# Designing a minibinder against a DUF7832 protein

A phenylalanine sits in a loop of the target, flanked by acidic residues: a greasy ring in charged surroundings. The target is a DUF7832 domain-containing protein from Flavobacteriaceae, possibly just one domain of it, and the binder is an 81-residue helical miniprotein. Every structure and outcome here is a computer prediction, untested by experiment.

Target sequence: MFGKLFNKKKKELKEVDESFVFDKAKYHFDSINEAELDEEQAYVHTGLFFAWVIKNDLYSEFLLEESNDEIEKTKSEQISPSELYMNWDGVLIGELLNKIGFNFAMDYFEFDNGEYVNDYEETLSSEDDPDIFRVRNNWENYHKIAKIIDNRFEKWNKNWC

Starting binder sequence: MTIKELKAKIHELKRIAFMVKGSLRATKQMLAREIREPGENAGELIRKYTKRIATFEARIETLEEAIAELEGELEEAEAAQ

Backbone model:
Amino acid sequence: MFGKLFNKKKKELKEVDESFVFDKAKYHFDSINEAELDEEQAYVHTGLFFAWVIKNDLYSEFLLEESNDEIEKTKSEQISPSELYMNWDGVLIGELLNKIGFNFAMDYFEFDNGEYVNDYEETLSSEDDPDIFRVRNNWENYHKIAKIIDNRFEKWNKNWC
Amino acid sequence: MTIKELKAKIHELKRIAFMVKGSLRATKQMLAREIREPGENAGELIRKYTKRIATFEARIETLEEAIAELEGELEEAEAAQ
């Protein structure tokens, strides 16, 4: 029976935990300051993931109501890819994500089991002076990592449908 | 601290440590490459990367000690429920 076999392997999506914090830019300020890097670097790695969330409509109705103009500007690439994340004080929290977005972030972005930081480092680290905190905040870098995230999401999404 | 506050603080410190470990890995790879294929500035780069590695390792050690202490507090708090 196809249904029985597939249902044994299928995960149920969890309800959004609006208070769950995936990352805060301020966690990284000591690392940034010690390395004498631009403070913007505390925002870029999570900001690029958040831009991908925006482009794929995986954000909450709350974010839409609060930030509709910036969402449109992000989708049309009129502002930098991390700018909306920076305008939210660099806090990636469950309240900003819809149910699919929250569950994907829990499986892919969250550091315990997720591959995002590994993909980010492999895709975007500079050859000259590599570091997770030395990635330029631009749309070229966004599109490089977005191709990887797209593939990860496609595979992940098949597990729910 | 409450159980919820302990869990949140442990998650925070683990996130920070995870990111610093990423920086450590990247810097070790650059040091190894420079030793293997020295360029014009090899001496300066080797000293720079070696210093960064030591700094990252010290930070990771401090973070892991703090995490272990909080995990012990969490275990005690959960047992008292």

That phenylalanine is the target's F111. The binder's first helix lies across it and the target's Y27, H28 and V117, reaching a loop that runs from E127 to F133. The second helix meets that loop and the target's S31 and E34. Each new design is compared with the working design, the best so far.

## The polar rim and Y27

What does S to A at position 23, in the binder's first helix, do?

Prediction: The design ranks lower. S23 hydrogen-bonds to the target's D131, whereas alanine has no hydroxyl and finds no lasting partner. The binder shifts, bringing its F56 against the target's A35, but this apparently does not compensate. The start remains the working design.

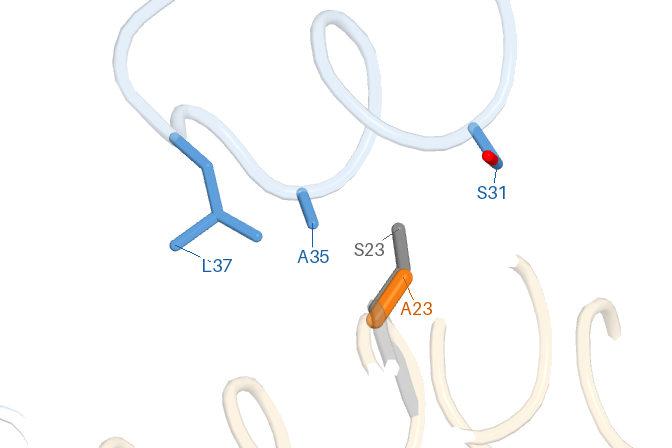
S to A at position 23, with the old side chain gray, the new one orange, and target residues S31, A35 and L37 blue. Throughout, dashed lines are the polar contacts of just the one model drawn; the text goes by what most predictions agree on, which may be fewer bonds.

How does the binder fare with E to P at position 12 and R to K at position 59, one in each helix?

Prediction: The pair is predicted to diminish binding and is dropped. P12 still rests on the target's Y27. K59 keeps the salt bridge to the target's E34 and still touches S31, but loses the hydrogen bond to it. The binder's R15 also leaves Y27, and its T55 leaves E34. Proline can distort a helix, and lysine offers fewer hydrogen-bond donors than arginine, so either could be responsible.

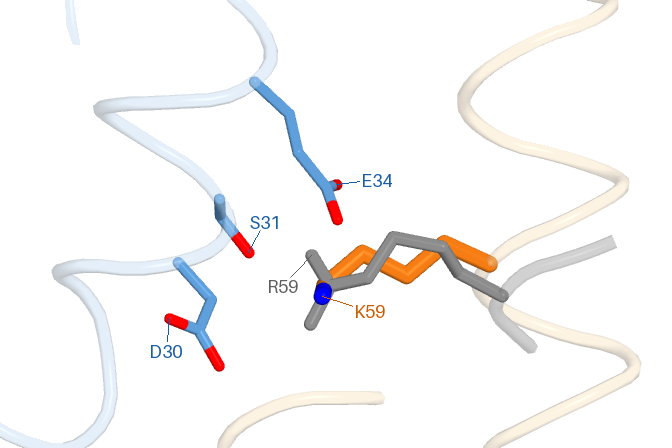
R to K at position 59, beside target residues D30, S31 and E34.

What about E to K at position 12 alone?

Prediction: This is a large predicted loss, so E12 stays. Glutamate lies against the target's Y27, while with lysine the binder has no reliable placement. Charge reversal is one possible cause, although E12 has no salt bridge to lose.

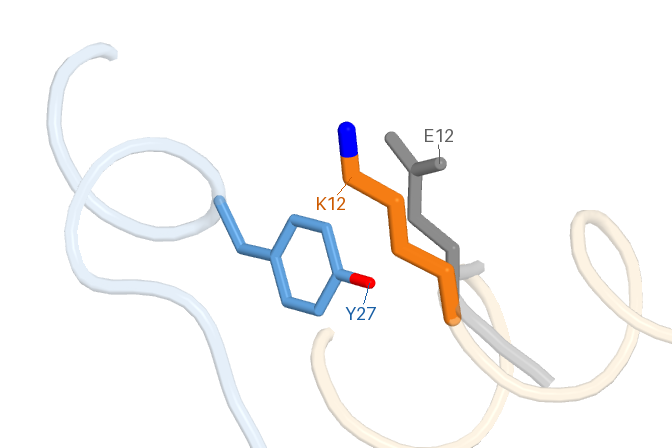
E to K at position 12, overlaid near the target's Y27.

Are the second helix's basic residues interchangeable, with K to R at position 48 and R to K at position 52?

Prediction: The design ranks far lower and is set aside. Both original residues form salt bridges with the target's D129. K52 keeps its bridge and avoids R52's closeness to the target's positive R134, but R48 has no stable contact. Side-chain shape seems to matter as well as charge, though the two replacements cannot be judged separately.

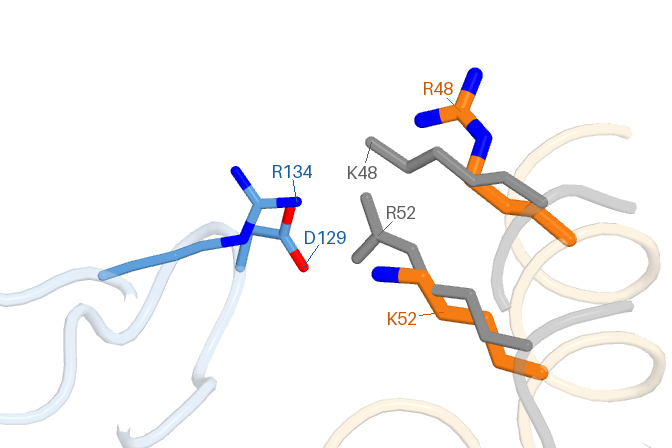
K to R at position 48 and R to K at position 52, with target residues D129 and R134.

## The face around Y27 and F111

What follows from I to N at position 16, in the first helix?

Prediction: Binding is predicted to diminish, and I16 is retained. Isoleucine covers part of the target's Y27. Asparagine instead hydrogen-bonds to the backbone of Y27 and to the target's S31, while the binder's R15 and R33 lose their hydrogen bonds to H45 and the E127 backbone. A polar group must shed water to make such new bonds, so they may be worth less than nonpolar packing against the ring.

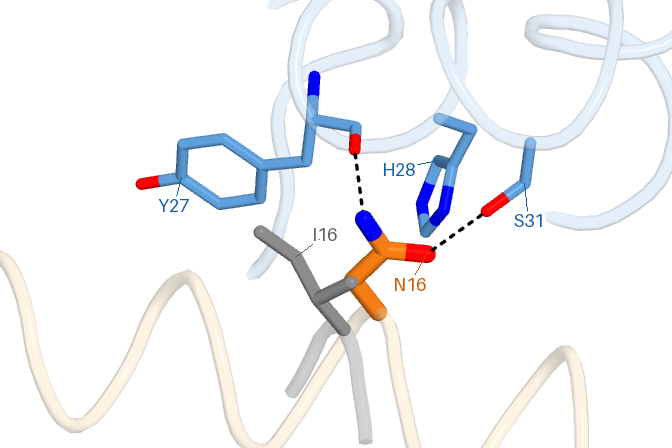
I to N at position 16, with target residues Y27, H28 and S31.

How does a nonpolar side chain do one turn away, with E to L at position 12?

Prediction: The design ranks far lower and is discarded. Leucine might seem a natural partner for the target's Y27, yet glutamate's contact with that ring gives way to an uncertain binding arrangement.

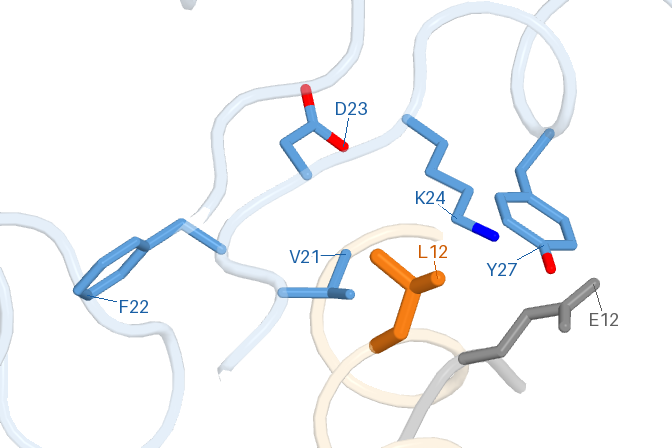
E to L at position 12, near target residues V21, F22, D23, K24 and Y27.

And E to Q at position 12, which keeps the shape and removes the charge?

Prediction: Again there is a large predicted loss, and the working design is unchanged. No dependable pose emerges in place of the one with E12 on the target's Y27. Lysine, leucine and glutamine all share this result, but the proline design holds its pose without a negative charge. The contacts do not explain the preference for glutamate.

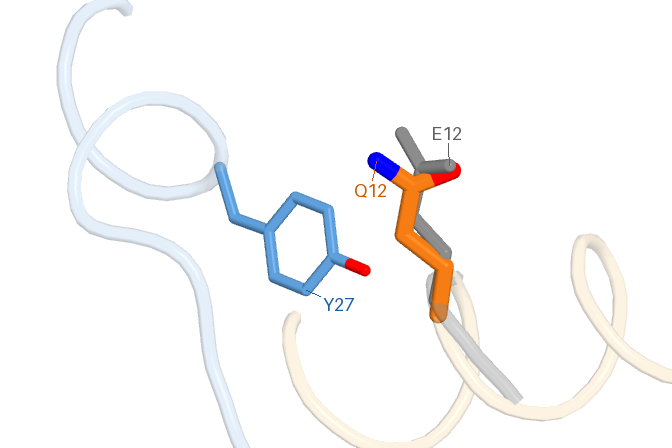
E to Q at position 12, overlaid near the target's Y27.

What is the effect of R to S at position 15, in the first helix?

Prediction: The replacement is predicted to diminish binding and is not kept. R15 lies against the target's D23, Y27, F109 and F111, forming a salt bridge with D23 and a hydrogen bond with H45. Serine touches only F111 and is probably too small and polar to cover this aromatic surface.

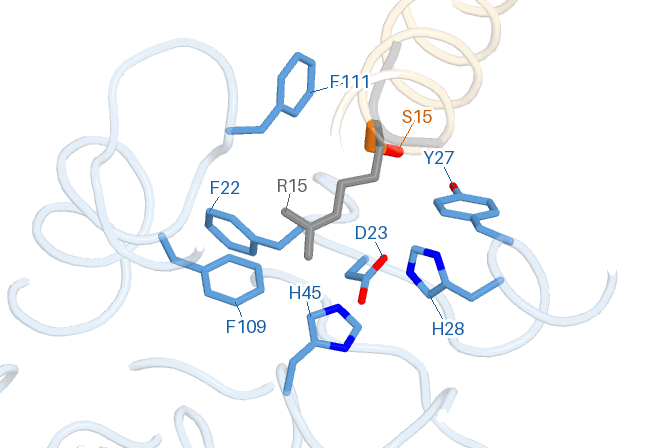
R to S at position 15, among target residues including D23, Y27, H45, F109 and F111.

What happens with R to V at position 15 together with M to F at position 19?

Prediction: The pair is predicted to boost binding and becomes the working design. V15 gives up arginine's polar bonds but, unlike serine, touches both Y27 and F111 of the target. F19 keeps methionine's contacts with the target's H28, H45, V117 and I132, and trades F133 for F111.

Elsewhere, the binder's A26 settles on D131 and its R33 bonds to the D128 backbone. Its H11 lets go of E110 and F111 and bonds to the V21 backbone. A compact valine beside a broad ring may fill this patch better, but neither can be credited alone.

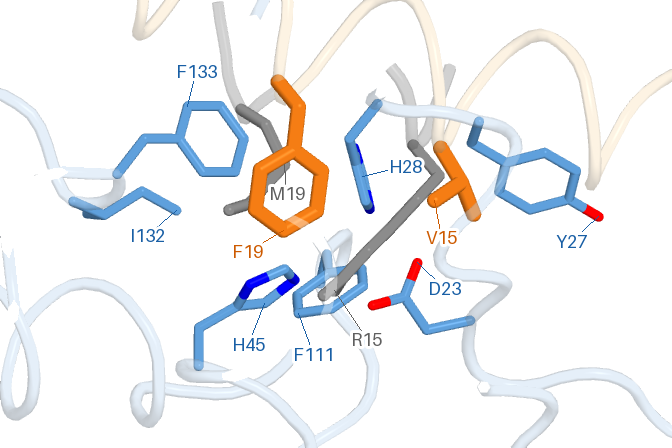
R to V at position 15 and M to F at position 19, with target residues including Y27, H28, H45, F111 and I132.

## The P130 loop and the V117 patch

Where do R to K at position 33, in the first helix, and R to H at position 59, in the second, leave the design?

Prediction: It ranks about level, and the working design stands. K33 preserves the salt bridge to the target's D128, without arginine's packing or backbone hydrogen bond. The shorter H59 loses the hydrogen bond to the target's S31 and gains no regular partner. These peripheral contacts appear to add little here.

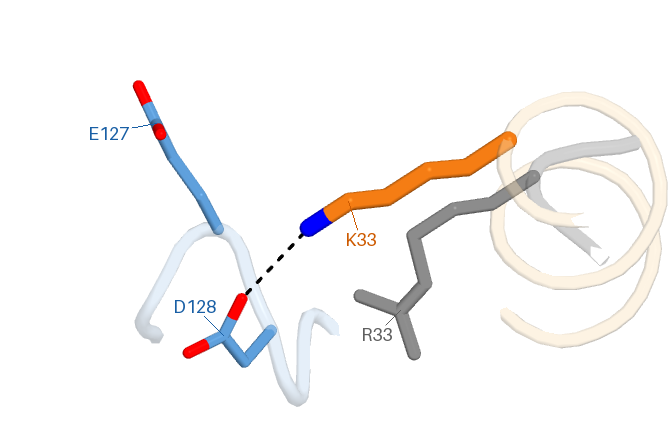
R to K at position 33, beside target residues E127 and D128.

How do R to M at position 25 and M to F at position 30, both in the first helix, compare?

Prediction: They bring a large predicted loss and are dropped. Neutral M25 cannot keep the salt bridge to the target's E121. M30 only grazes the target's P130 and R134, whereas F30 presses on S125, E127 and P130. The binder moves, with A26 leaving P130 and D131 and R33 losing its bond to the D128 backbone. The lost charge pair, the added bulk or both could be at fault.

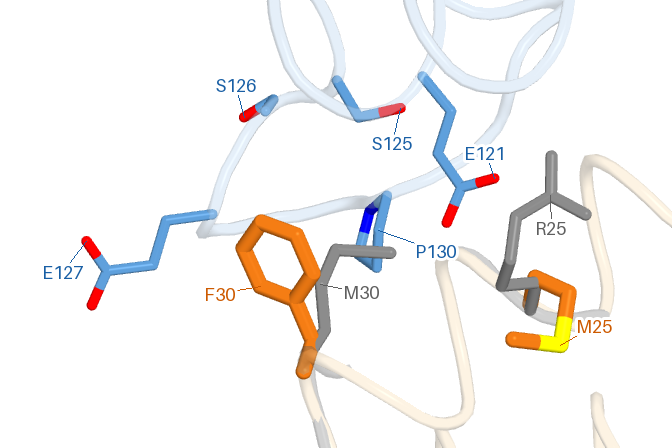
R to M at position 25 and M to F at position 30, with target residues including E121, S125, E127 and P130.

What does R to K at position 33 do by itself?

Prediction: Predicted binding is essentially unchanged, and R33 stays. Lysine again keeps only the salt bridge to the target's D128, suggesting that either positive side chain suits this acidic loop.

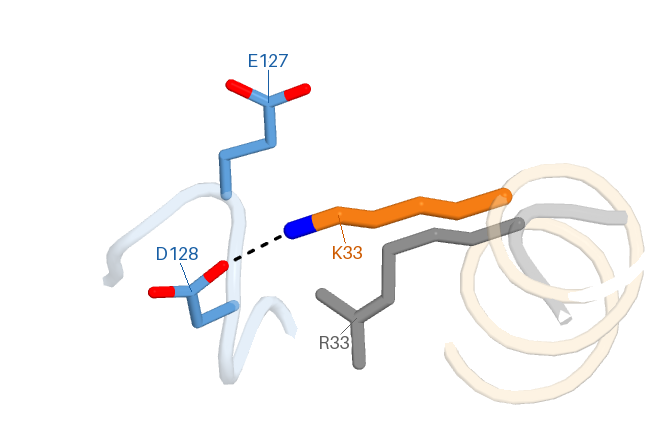
The single replacement R to K at position 33, near target residues E127 and D128.

What comes of F to Y at position 18 with F to I at position 19, midway along the first helix?

Prediction: The design ranks far lower and is not carried forward. Y18 stays on the target's F111 and V117 and adds a hydrogen bond to the G114 backbone. I19 loses the target's H45 and picks up F133. The binder shifts, gaining contacts with D129 and P130 while its A26 leaves D131 and its R33 loosens from D128. Either the added hydroxyl or the branched isoleucine could disturb the fit.

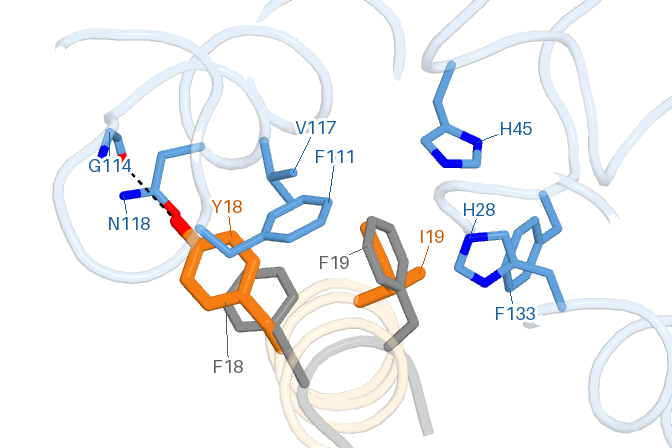
F to Y at position 18 and F to I at position 19, with target residues including H45, F111, G114, V117 and F133.

What about Q to F at position 29, further along that helix?

Prediction: This is a predicted gain, and F29 joins the working design. Both side chains rest on the target's P130, but an aromatic face is probably the better match for proline's ring. The binder's H11 also regains its hydrogen bond to E110, and its R59 moves from S31 to D30, while R33 stops packing against D128.

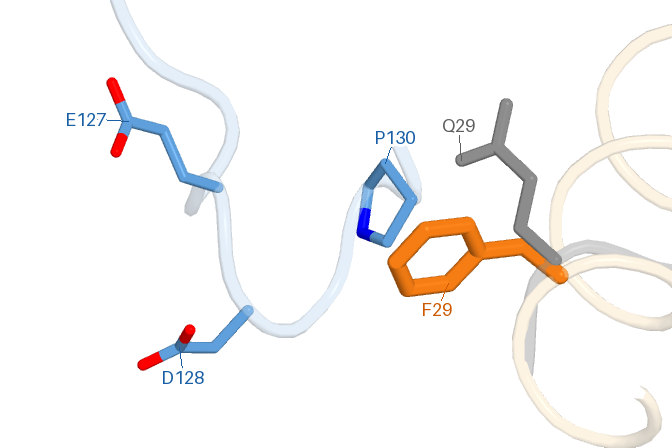
Q to F at position 29, with target residues E127, D128 and P130.

How does F to Y at position 18 fare alone?

Prediction: It is predicted to diminish binding greatly, so F18 stays. Tyrosine keeps the packing on the target's F111 and V117 and hydrogen-bonds to the backbone of G114 and V117. Yet the binder shifts, and despite some new contacts, its F19 leaves F111, its A26 leaves D131 and its H11 loses E110. Accommodating the hydroxyl seems to pull the helix out of position, which may also help explain the earlier Y18 design.

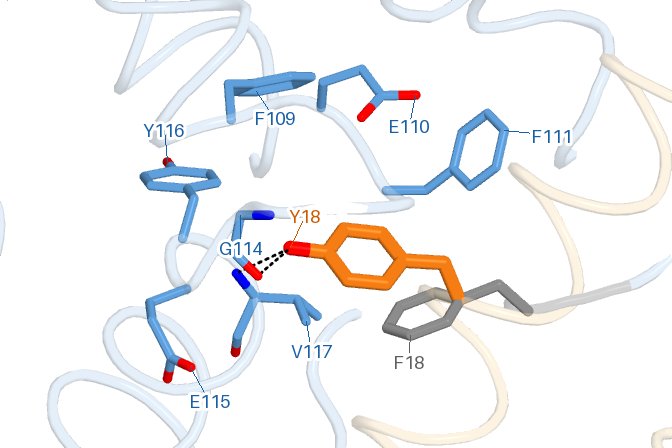
F to Y at position 18, with target residues including E110, F111, G114 and V117.

## What the target wants

The best design combines R to V at position 15, M to F at position 19 and Q to F at position 29. It ranks far higher than the start, and its interface is predicted with confidence.

Final binder sequence: MTIKELKAKIHELKVIAFFVKGSLRATKFMLAREIREPGENAGELIRKYTKRIATFEARIETLEEAIAELEGELEEAEAAQ

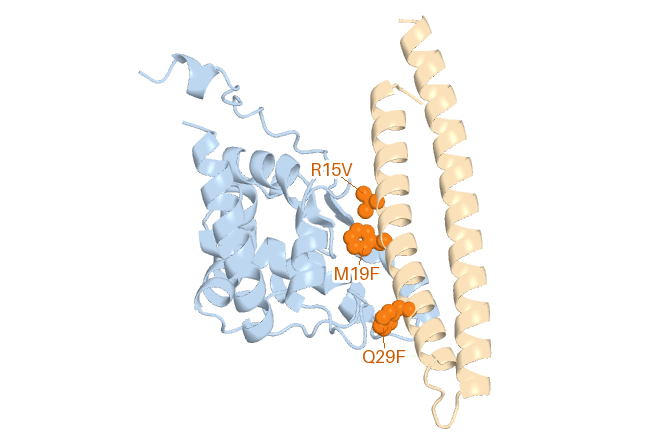
The final complex, with the target pale blue, the binder pale orange and the side chains that differ from the start as orange spheres.

The predictions favor a nonpolar strip on the binder's first helix: I16 on the target's Y27, V15 between Y27 and F111, F18 on F111 and V117, and F19 reaching H28, H45, F111, V117 and I132. V15 and F19 are supported as a pair. Further along, the target's P130 favors an aromatic ring at binder position 29.

Around that strip, the predictions favor glutamate at binder position 12, serine over alanine at 23, and either arginine or lysine at 33. The second helix is best left with K48 and R52, which in the final model meet the target's E36 and E34.

They disfavor serine at 15, asparagine at 16, tyrosine at 18, and M25 combined with F30. On this target, an extra hydrogen bond is not predicted to help when it comes at the expense of nonpolar packing.